# Side-chain replacements in a nanobody against a hemipteran DUF4219 protein

The target was a DUF4219 domain-containing protein from Hemiptera: MELAKVNIGLLQGKENWSTWKFKVQAIFRGIAGAERVVNGTAKAPEELPPTATAAEKAKYEKDLESFNALHSMVFPILTTNMTEETLKKVMRFSLAHEIWNELQRLYEGTSEDRAYDLCIQFSQEYLELSQGRN

The starting binder was a nanobody (VHH): QVQLVETGGGLVQAGGSLRLSCATSGFTFSITYMGWYRQAPGKERELVASIISGVRTLYADSVKGRFTISRDNAKNTISLEMNSLKPDDTAVYYCNIRDSGSYKRENWGQGTQVTVSS

Co-folded model of the target and the binder:
Amino acid sequence: MELAKVNIGLLQGKENWSTWKFKVQAIFRGIAGAERVVNGTAKAPEELPPTATAAEKAKYEKDLESFNALHSMVFPILTTNMTEETLKKVMRFSLAHEIWNELQRLYEGTSEDRAYDLCIQFSQEYLELSQGRN
Amino acid sequence: QVQLVETGGGLVQAGGSLRLSCATSGFTFSITYMGWYRQAPGKERELVASIISGVRTLYADSVKGRFTISRDNAKNTISLEMNSLKPDDTAVYYCNIRDSGSYKRENWGQGTQVTVSS
């Protein structure tokens, strides 16, 4: 966890997201494969059927060890560098890419994304009123 | 297969202490979360204490300063040390573990009863 001990400050929310993201991404660029774990393109290998050959089992174990090693470095870099309040918003997720996606959703929303969310909310309220729900 | 077994529950007087343990086995993916939950009769299951990424601890406000969650990797156990117990702590206590595998399985034990008499 040597790279995870670099002081990048705690993610408090939208107000320091850009700076925090920059520092965290710089750390990930220094770890081979970390960015792929964060963006979800590096995935845990699928479990083998009982009929798998010894060669397939050996490959699976090697791939699993590689994924676990990377994920075990990436996941704490995210979760130990947040305030408790921010952590509570994402602690339900077990995968680094899920946490990353949620942080982007919370703190990188565009005006288009915001307008879309409001339209859905209004549409749901209108539908409820027209069906007699108050 | 992941298996969780809680032990250490029992009857204790208010002000007393108990230590719960959760024996764990069968993990092949990295563990991202370990937690203790409790459920009193007629109430929803609630978080008591958790370890995130093996290093970050969180506690419910009602137990801060009285309960300590810890992990013993050599014995593959997760413990909850409970001090200054109150009747309101009476519940079935469950351990819960999550890992980073593609299956995203939440794993729960069978629970252990803790009863605190006044």

All structures and binding effects were computed rather than measured. Numbering runs sequentially along each chain and follows no antibody scheme.

The site was largely helical. The binder's CDR1 reached target Ala44, Leu64, Asn68, Phe75, Met91 and Ser94. CDR2 covered target Thr79, Leu87 and Met91, while CDR3 met target His71 and the backbone of Met91. Each mutant was made from, and compared with, the current lead, initially the starting nanobody.

## p.Ser50Ala and p.Arg56Tyr

Combining p.Ser50Ala and p.Arg56Tyr in CDR2 gave a far poorer predicted binder. Binder Ser50 had only grazed target Met91, but Arg56 had hydrogen-bonded to the target backbone at Thr79 and Met82 while lying against Leu87. The mutant could not be placed reliably. Tyrosine lacks arginine's multiple hydrogen-bond donors, a plausible cause, although the two replacements were not separated.

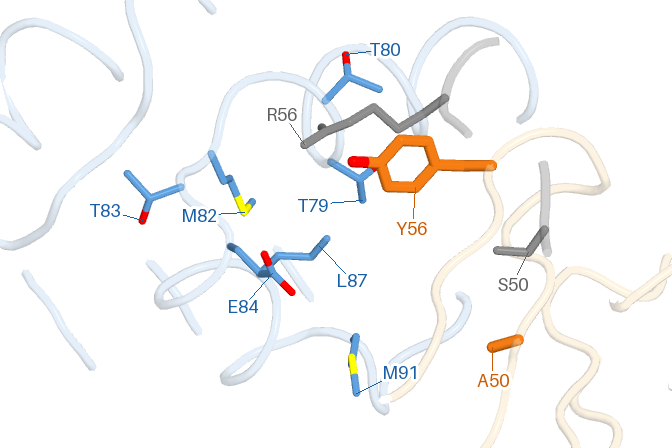
The p.Ser50Ala and p.Arg56Tyr replacements, with old side chains in gray, new ones in orange and target residues, including Thr79, Met82 and Met91, in blue. Throughout, dashed lines are the polar contacts of just the one model drawn; the discussion ignores those that don't recur across predictions.

## p.Ser53Arg

The CDR2 mutant p.Ser53Arg was a much poorer predicted binder. The serine had nestled against target Phe75 and Pro76 and hydrogen-bonded to Thr79. No dependable complex emerged with arginine, which was probably too long for a niche that suited a small hydroxyl group.

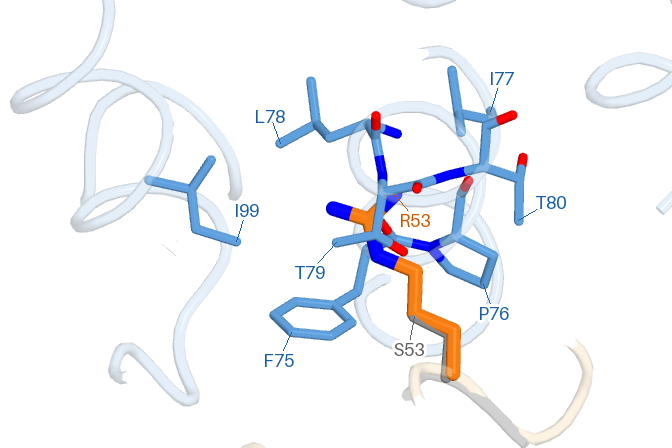
The p.Ser53Arg mutant laid onto the earlier pose, beside target Phe75, Pro76 and Thr79.

## p.Arg56Val

With p.Arg56Val, the nanobody became a far poorer predicted binder, and its position on the target was uncertain. Valine is short and has no side-chain donor, so it presumably could not replace arginine's bonds to the target backbone at Thr79 and Met82.

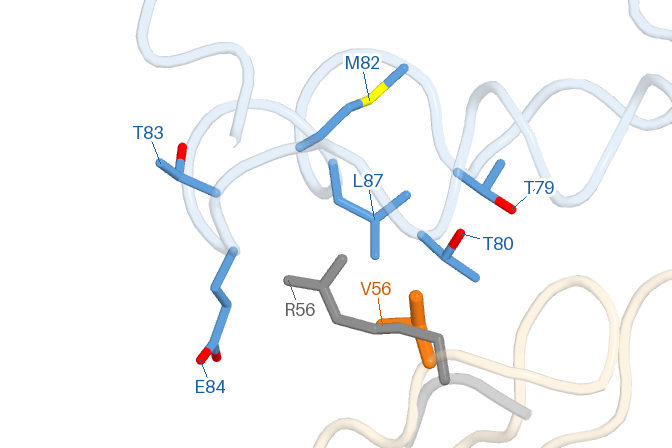
The p.Arg56Val mutant superposed on the earlier pose, with target Thr79, Met82 and Leu87.

## p.Phe29Asn and p.Ile52Gln

Together, p.Phe29Asn in CDR1 and p.Ile52Gln in CDR2 produced a much poorer predicted binder. Binder Phe29 had rested on target Ala44 and Leu64, and binder Ile52 on target Thr79, Leu87 and Met91. Amides are costly to bury against such nonpolar surfaces, but with two changes and no trustworthy pose, neither could be singled out.

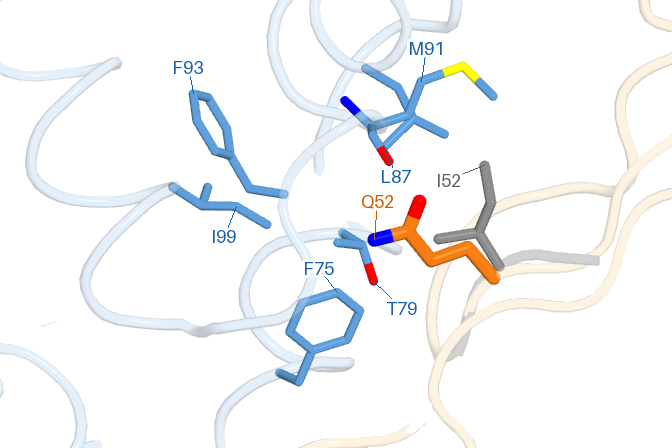
The p.Ile52Gln replacement laid onto the earlier pose, near target Thr79, Leu87 and Met91.

## p.Phe29Asp and p.Ser30Thr

The CDR1 pair p.Phe29Asp and p.Ser30Thr made a far poorer predicted binder, with no settled binding mode. Aspartate would have brought a charge to target Ala44 and Leu64, where the ring had been. Binder Ser30 had bonded to target Asn68 through its backbone, which threonine could do in principle, though its branching might have disturbed the loop.

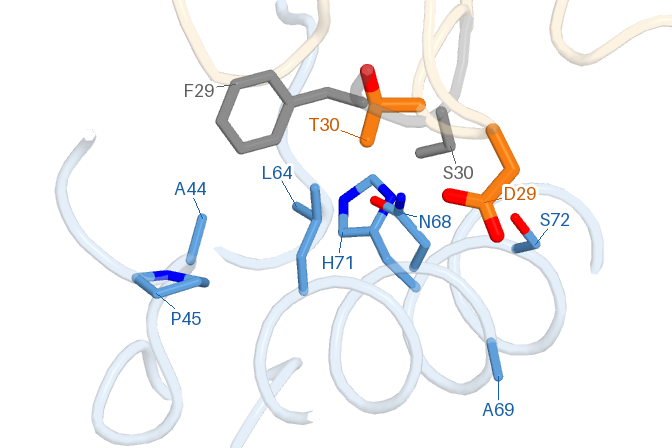
The p.Phe29Asp and p.Ser30Thr replacements overlaid on the earlier pose, with target Ala44, Leu64 and Asn68.

## p.Ile52Leu and p.Arg105Gly

Pairing p.Ile52Leu with p.Arg105Gly yielded a poorer predicted binder that could not be positioned with confidence. Leucine branches differently from isoleucine and may have fitted target Thr79, Leu87 and Met91 less well. Binder Arg105 had only brushed target Glu47, but glycine could also have loosened CDR3.

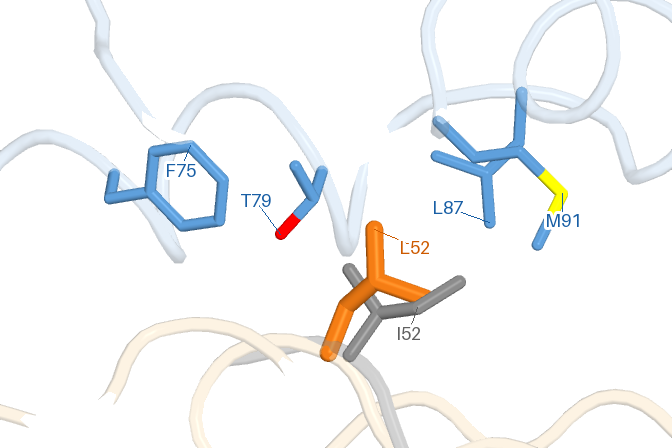
The p.Ile52Leu replacement among target Phe75, Thr79, Leu87 and Met91.

## p.Tyr33Asn

The replacement p.Tyr33Asn in CDR1 left a much poorer predicted binder. The tyrosine had lain against target Met91, and aromatic rings make good partners for methionine. The mutant's placement was unreliable, but a small, polar asparagine probably could not cover that surface.

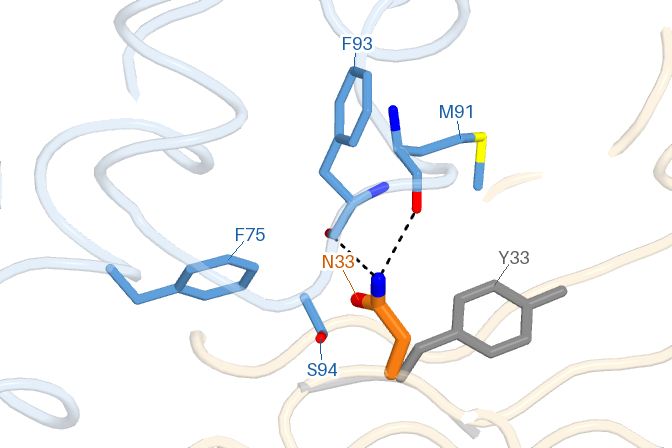
The p.Tyr33Asn replacement near target Phe75, Met91 and Phe93.

## p.Arg56Leu

Introducing p.Arg56Leu resulted in a far poorer predicted binder, without a well-defined pose. Leucine might have preserved the nonpolar contact with target Leu87, but not the bonds to Thr79 and Met82. Taken with valine, this suggested that arginine's polar head mattered.

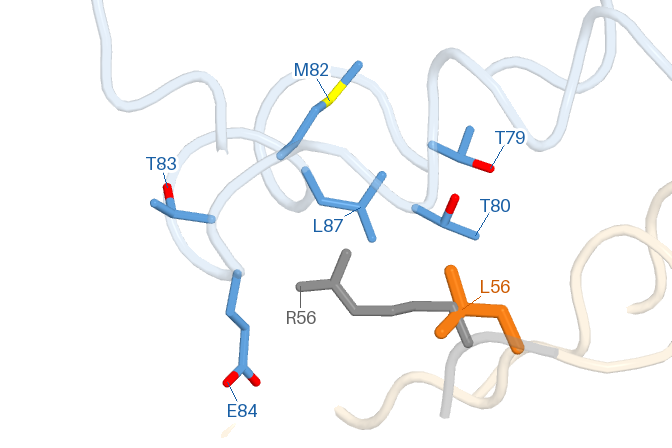
The p.Arg56Leu replacement facing target Thr79, Met82 and Leu87.

## p.Ser30Gly and p.Asp99Arg

The mutant carrying p.Ser30Gly in CDR1 and p.Asp99Arg in CDR3 was a better predicted binder and became the current lead. Binder position 30 lost its backbone bond to target Asn68, and position 99 merely skimmed target Ser94 before and after.

More happened elsewhere. Target Asn68 also lost its bond to binder Thr28 but gained one from Ser100, and binder Phe29 moved from target Ala44 and Leu64 onto Asn68. In the binder's framework, Lys64 formed a salt bridge with target Glu84. Glycine may have let CDR1 resettle, but either replacement could have been responsible.

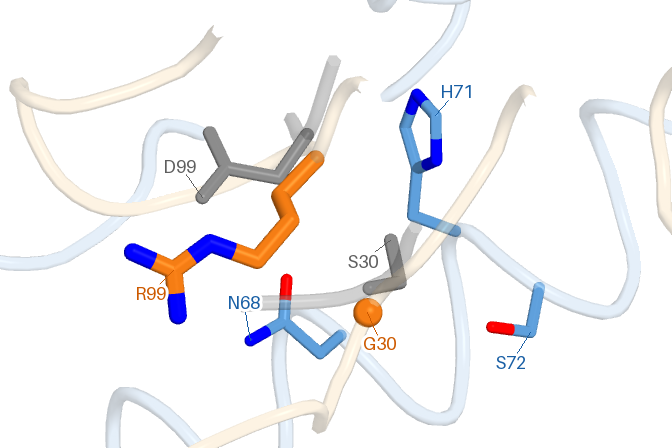
The p.Ser30Gly and p.Asp99Arg replacements, with target Asn68, His71 and Ser72.

## p.Lys104Asn

Adding p.Lys104Asn in CDR3 gave a better predicted binder, and the replacement was kept. Neither lysine nor asparagine touched the target consistently. However, binder Leu47 gained contact with target Met91, and binder Arg105 hydrogen-bonded to target Ser94. The benefit was probably indirect, perhaps through loop conformation.

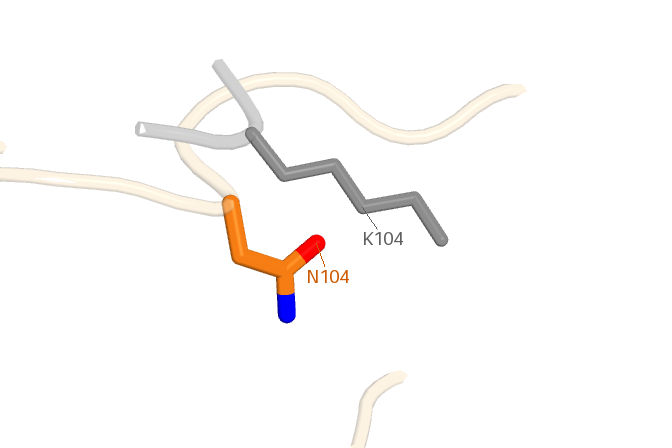
The p.Lys104Asn replacement, with no target residue near enough to draw.

## p.Arg99Leu

The p.Arg99Leu mutant was a poorer predicted binder than the current lead, so Arg99 stayed. Both side chains made only glancing contact with target Ser94, which did not explain the difference. Binder Arg105 lost its bond to that serine, hinting that position 99 helped arrange CDR3.

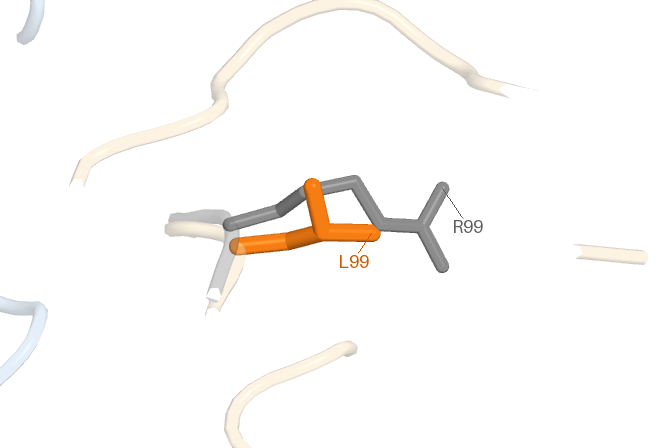
The p.Arg99Leu replacement, with no target residue within drawing range.

## p.Thr32Phe

In CDR1, p.Thr32Phe made a far poorer predicted binder. Like threonine, phenylalanine touched target Phe75, but the nanobody shifted. Binder Phe29, Leu47 and Ile52 lost contact with target Glu65, Met91 and Thr79, respectively. New contacts from binder Ser100 to target Phe75, and from the binder's Gly101 backbone to target Asn68 and Ser94, did not compensate. The ring was probably too bulky for the previous arrangement.

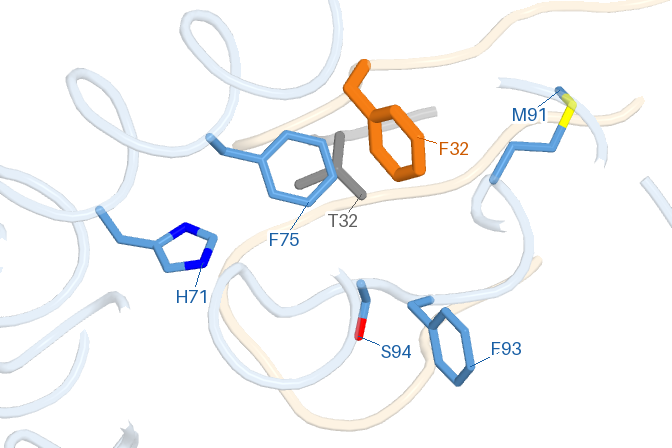
The p.Thr32Phe replacement beside target His71, Phe75 and Ser94.

## p.Arg56Lys and p.Leu58Phe

With p.Arg56Lys and p.Leu58Phe in CDR2, the nanobody was a much poorer predicted binder and had no reliable placement. Lysine kept the charge but may not have bridged the target backbone at Thr79 and Met82 as arginine had. Alternatively, phenylalanine may have crowded target Glu84 and Met91, where leucine had fitted.

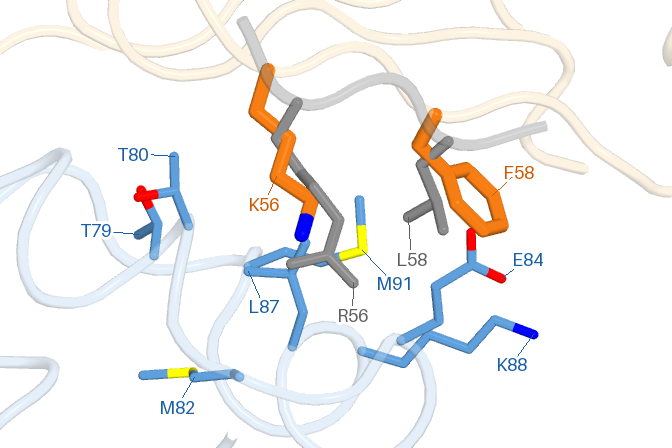
The p.Arg56Lys and p.Leu58Phe replacements, with target Thr79, Met82, Glu84 and Met91.

## p.Ser100Ala and p.Ser102Ala

The CDR3 replacements p.Ser100Ala and p.Ser102Ala produced a better predicted binder, and both were carried forward. Binder position 100 stayed against target His71 but gave up its bond to Asn68. Position 102 exchanged a bond to the target's Pro45 backbone for faint contact with Tyr60 and Leu64.

Meanwhile, binder Thr32 bonded to target Ser94 in place of binder Arg105, and binder Ile52 lost contact with target Met91. Binder Tyr33 settled against target Phe75 and bonded to the Met91 backbone. Removing the hydroxyls may have allowed CDR1 to seat more closely.

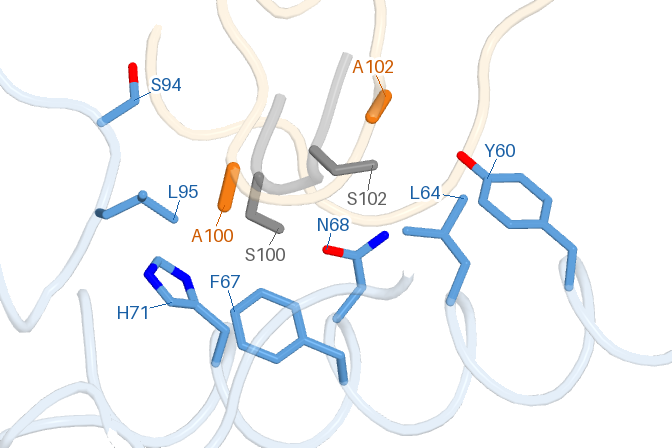
The p.Ser100Ala and p.Ser102Ala replacements near target Tyr60, Leu64, Asn68 and His71.

## p.Tyr59Arg and p.Gly101Tyr

Combining p.Tyr59Arg in CDR2 with p.Gly101Tyr in CDR3 gave a better predicted binder, which became the current lead. Binder position 59 had no persistent target contact with either side chain. Gly101 had hovered near target Ala44, Tyr60, Leu64, Phe67 and Asn68, whereas tyrosine lay against Leu64. Hydrogen bonds appeared between the binder's Ala100 backbone and target Asn68, and between binder Tyr103 and target Tyr60. The ring plausibly filled spare room, although its effect was not isolated from that of Arg59.

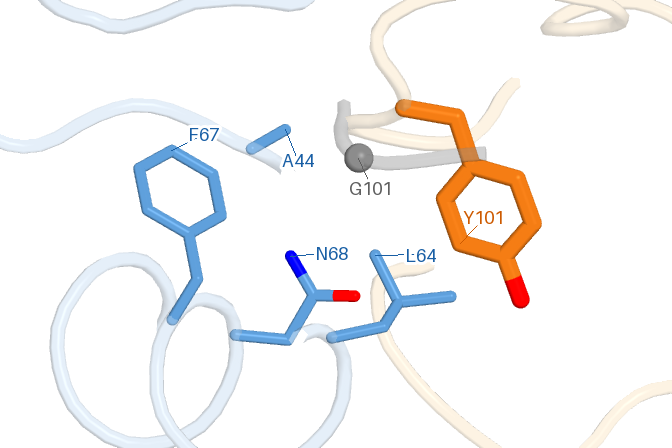
The p.Gly101Tyr replacement beside target Ala44, Leu64, Phe67 and Asn68.

## The resulting nanobody

The best design overall had this sequence: QVQLVETGGGLVQAGGSLRLSCATSGFTFGITYMGWYRQAPGKERELVASIISGVRTLRADSVKGRFTISRDNAKNTISLEMNSLKPDDTAVYYCNIRRAYAYNRENWGQGTQVTVSS

It carried p.Ser30Gly, p.Tyr59Arg, p.Asp99Arg, p.Ser100Ala, p.Gly101Tyr, p.Ser102Ala and p.Lys104Asn. It was a far better predicted binder than the starting nanobody, with a confidently modelled interface.

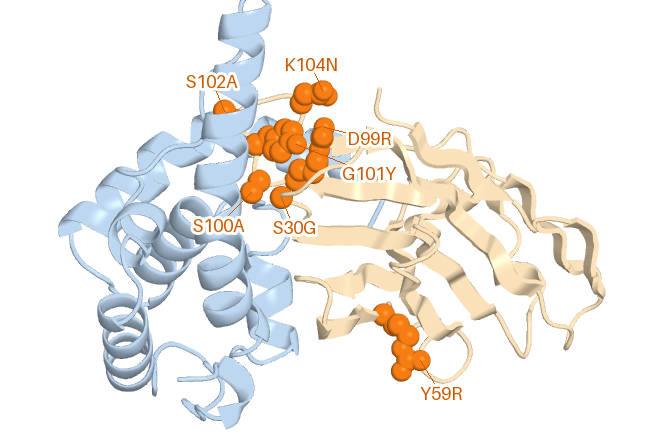
The whole final complex, with the target in pale blue, the binder in pale orange and side chains that differ from the start as orange spheres.

## What this target wants from a binder

The predictions favored preserving the core of CDR1 and CDR2. The clearest case was binder Arg56, which donated hydrogen bonds to the target backbone at Thr79 and Met82. Single replacements also supported a small hydroxyl residue at binder position 53 by target Thr79, a compact residue at 32 by target Phe75, and tyrosine at 33 against target Met91. Hydrophobic binder residues Phe29, Ile52 and Leu58 appeared to matter too, though they were changed only in double mutants.

Predicted gains came around that core, mostly in CDR3. Arg99 was preferred to leucine and Asn104 to lysine, apparently indirectly. Gly30, Arg59, Ala100, Tyr101 and Ala102 were each favored as part of a pair. In the final model, binder Arg98 also bonded to the target backbone at Met91 and Arg92, while binder Lys64 and Arg105 formed salt bridges with target Glu84 and Glu98, respectively.

The predictions argued against bulk at binder positions 32 and 53, aliphatic residues at 56 and a small amide at 33, and more tentatively against polar residues at 29 and 52.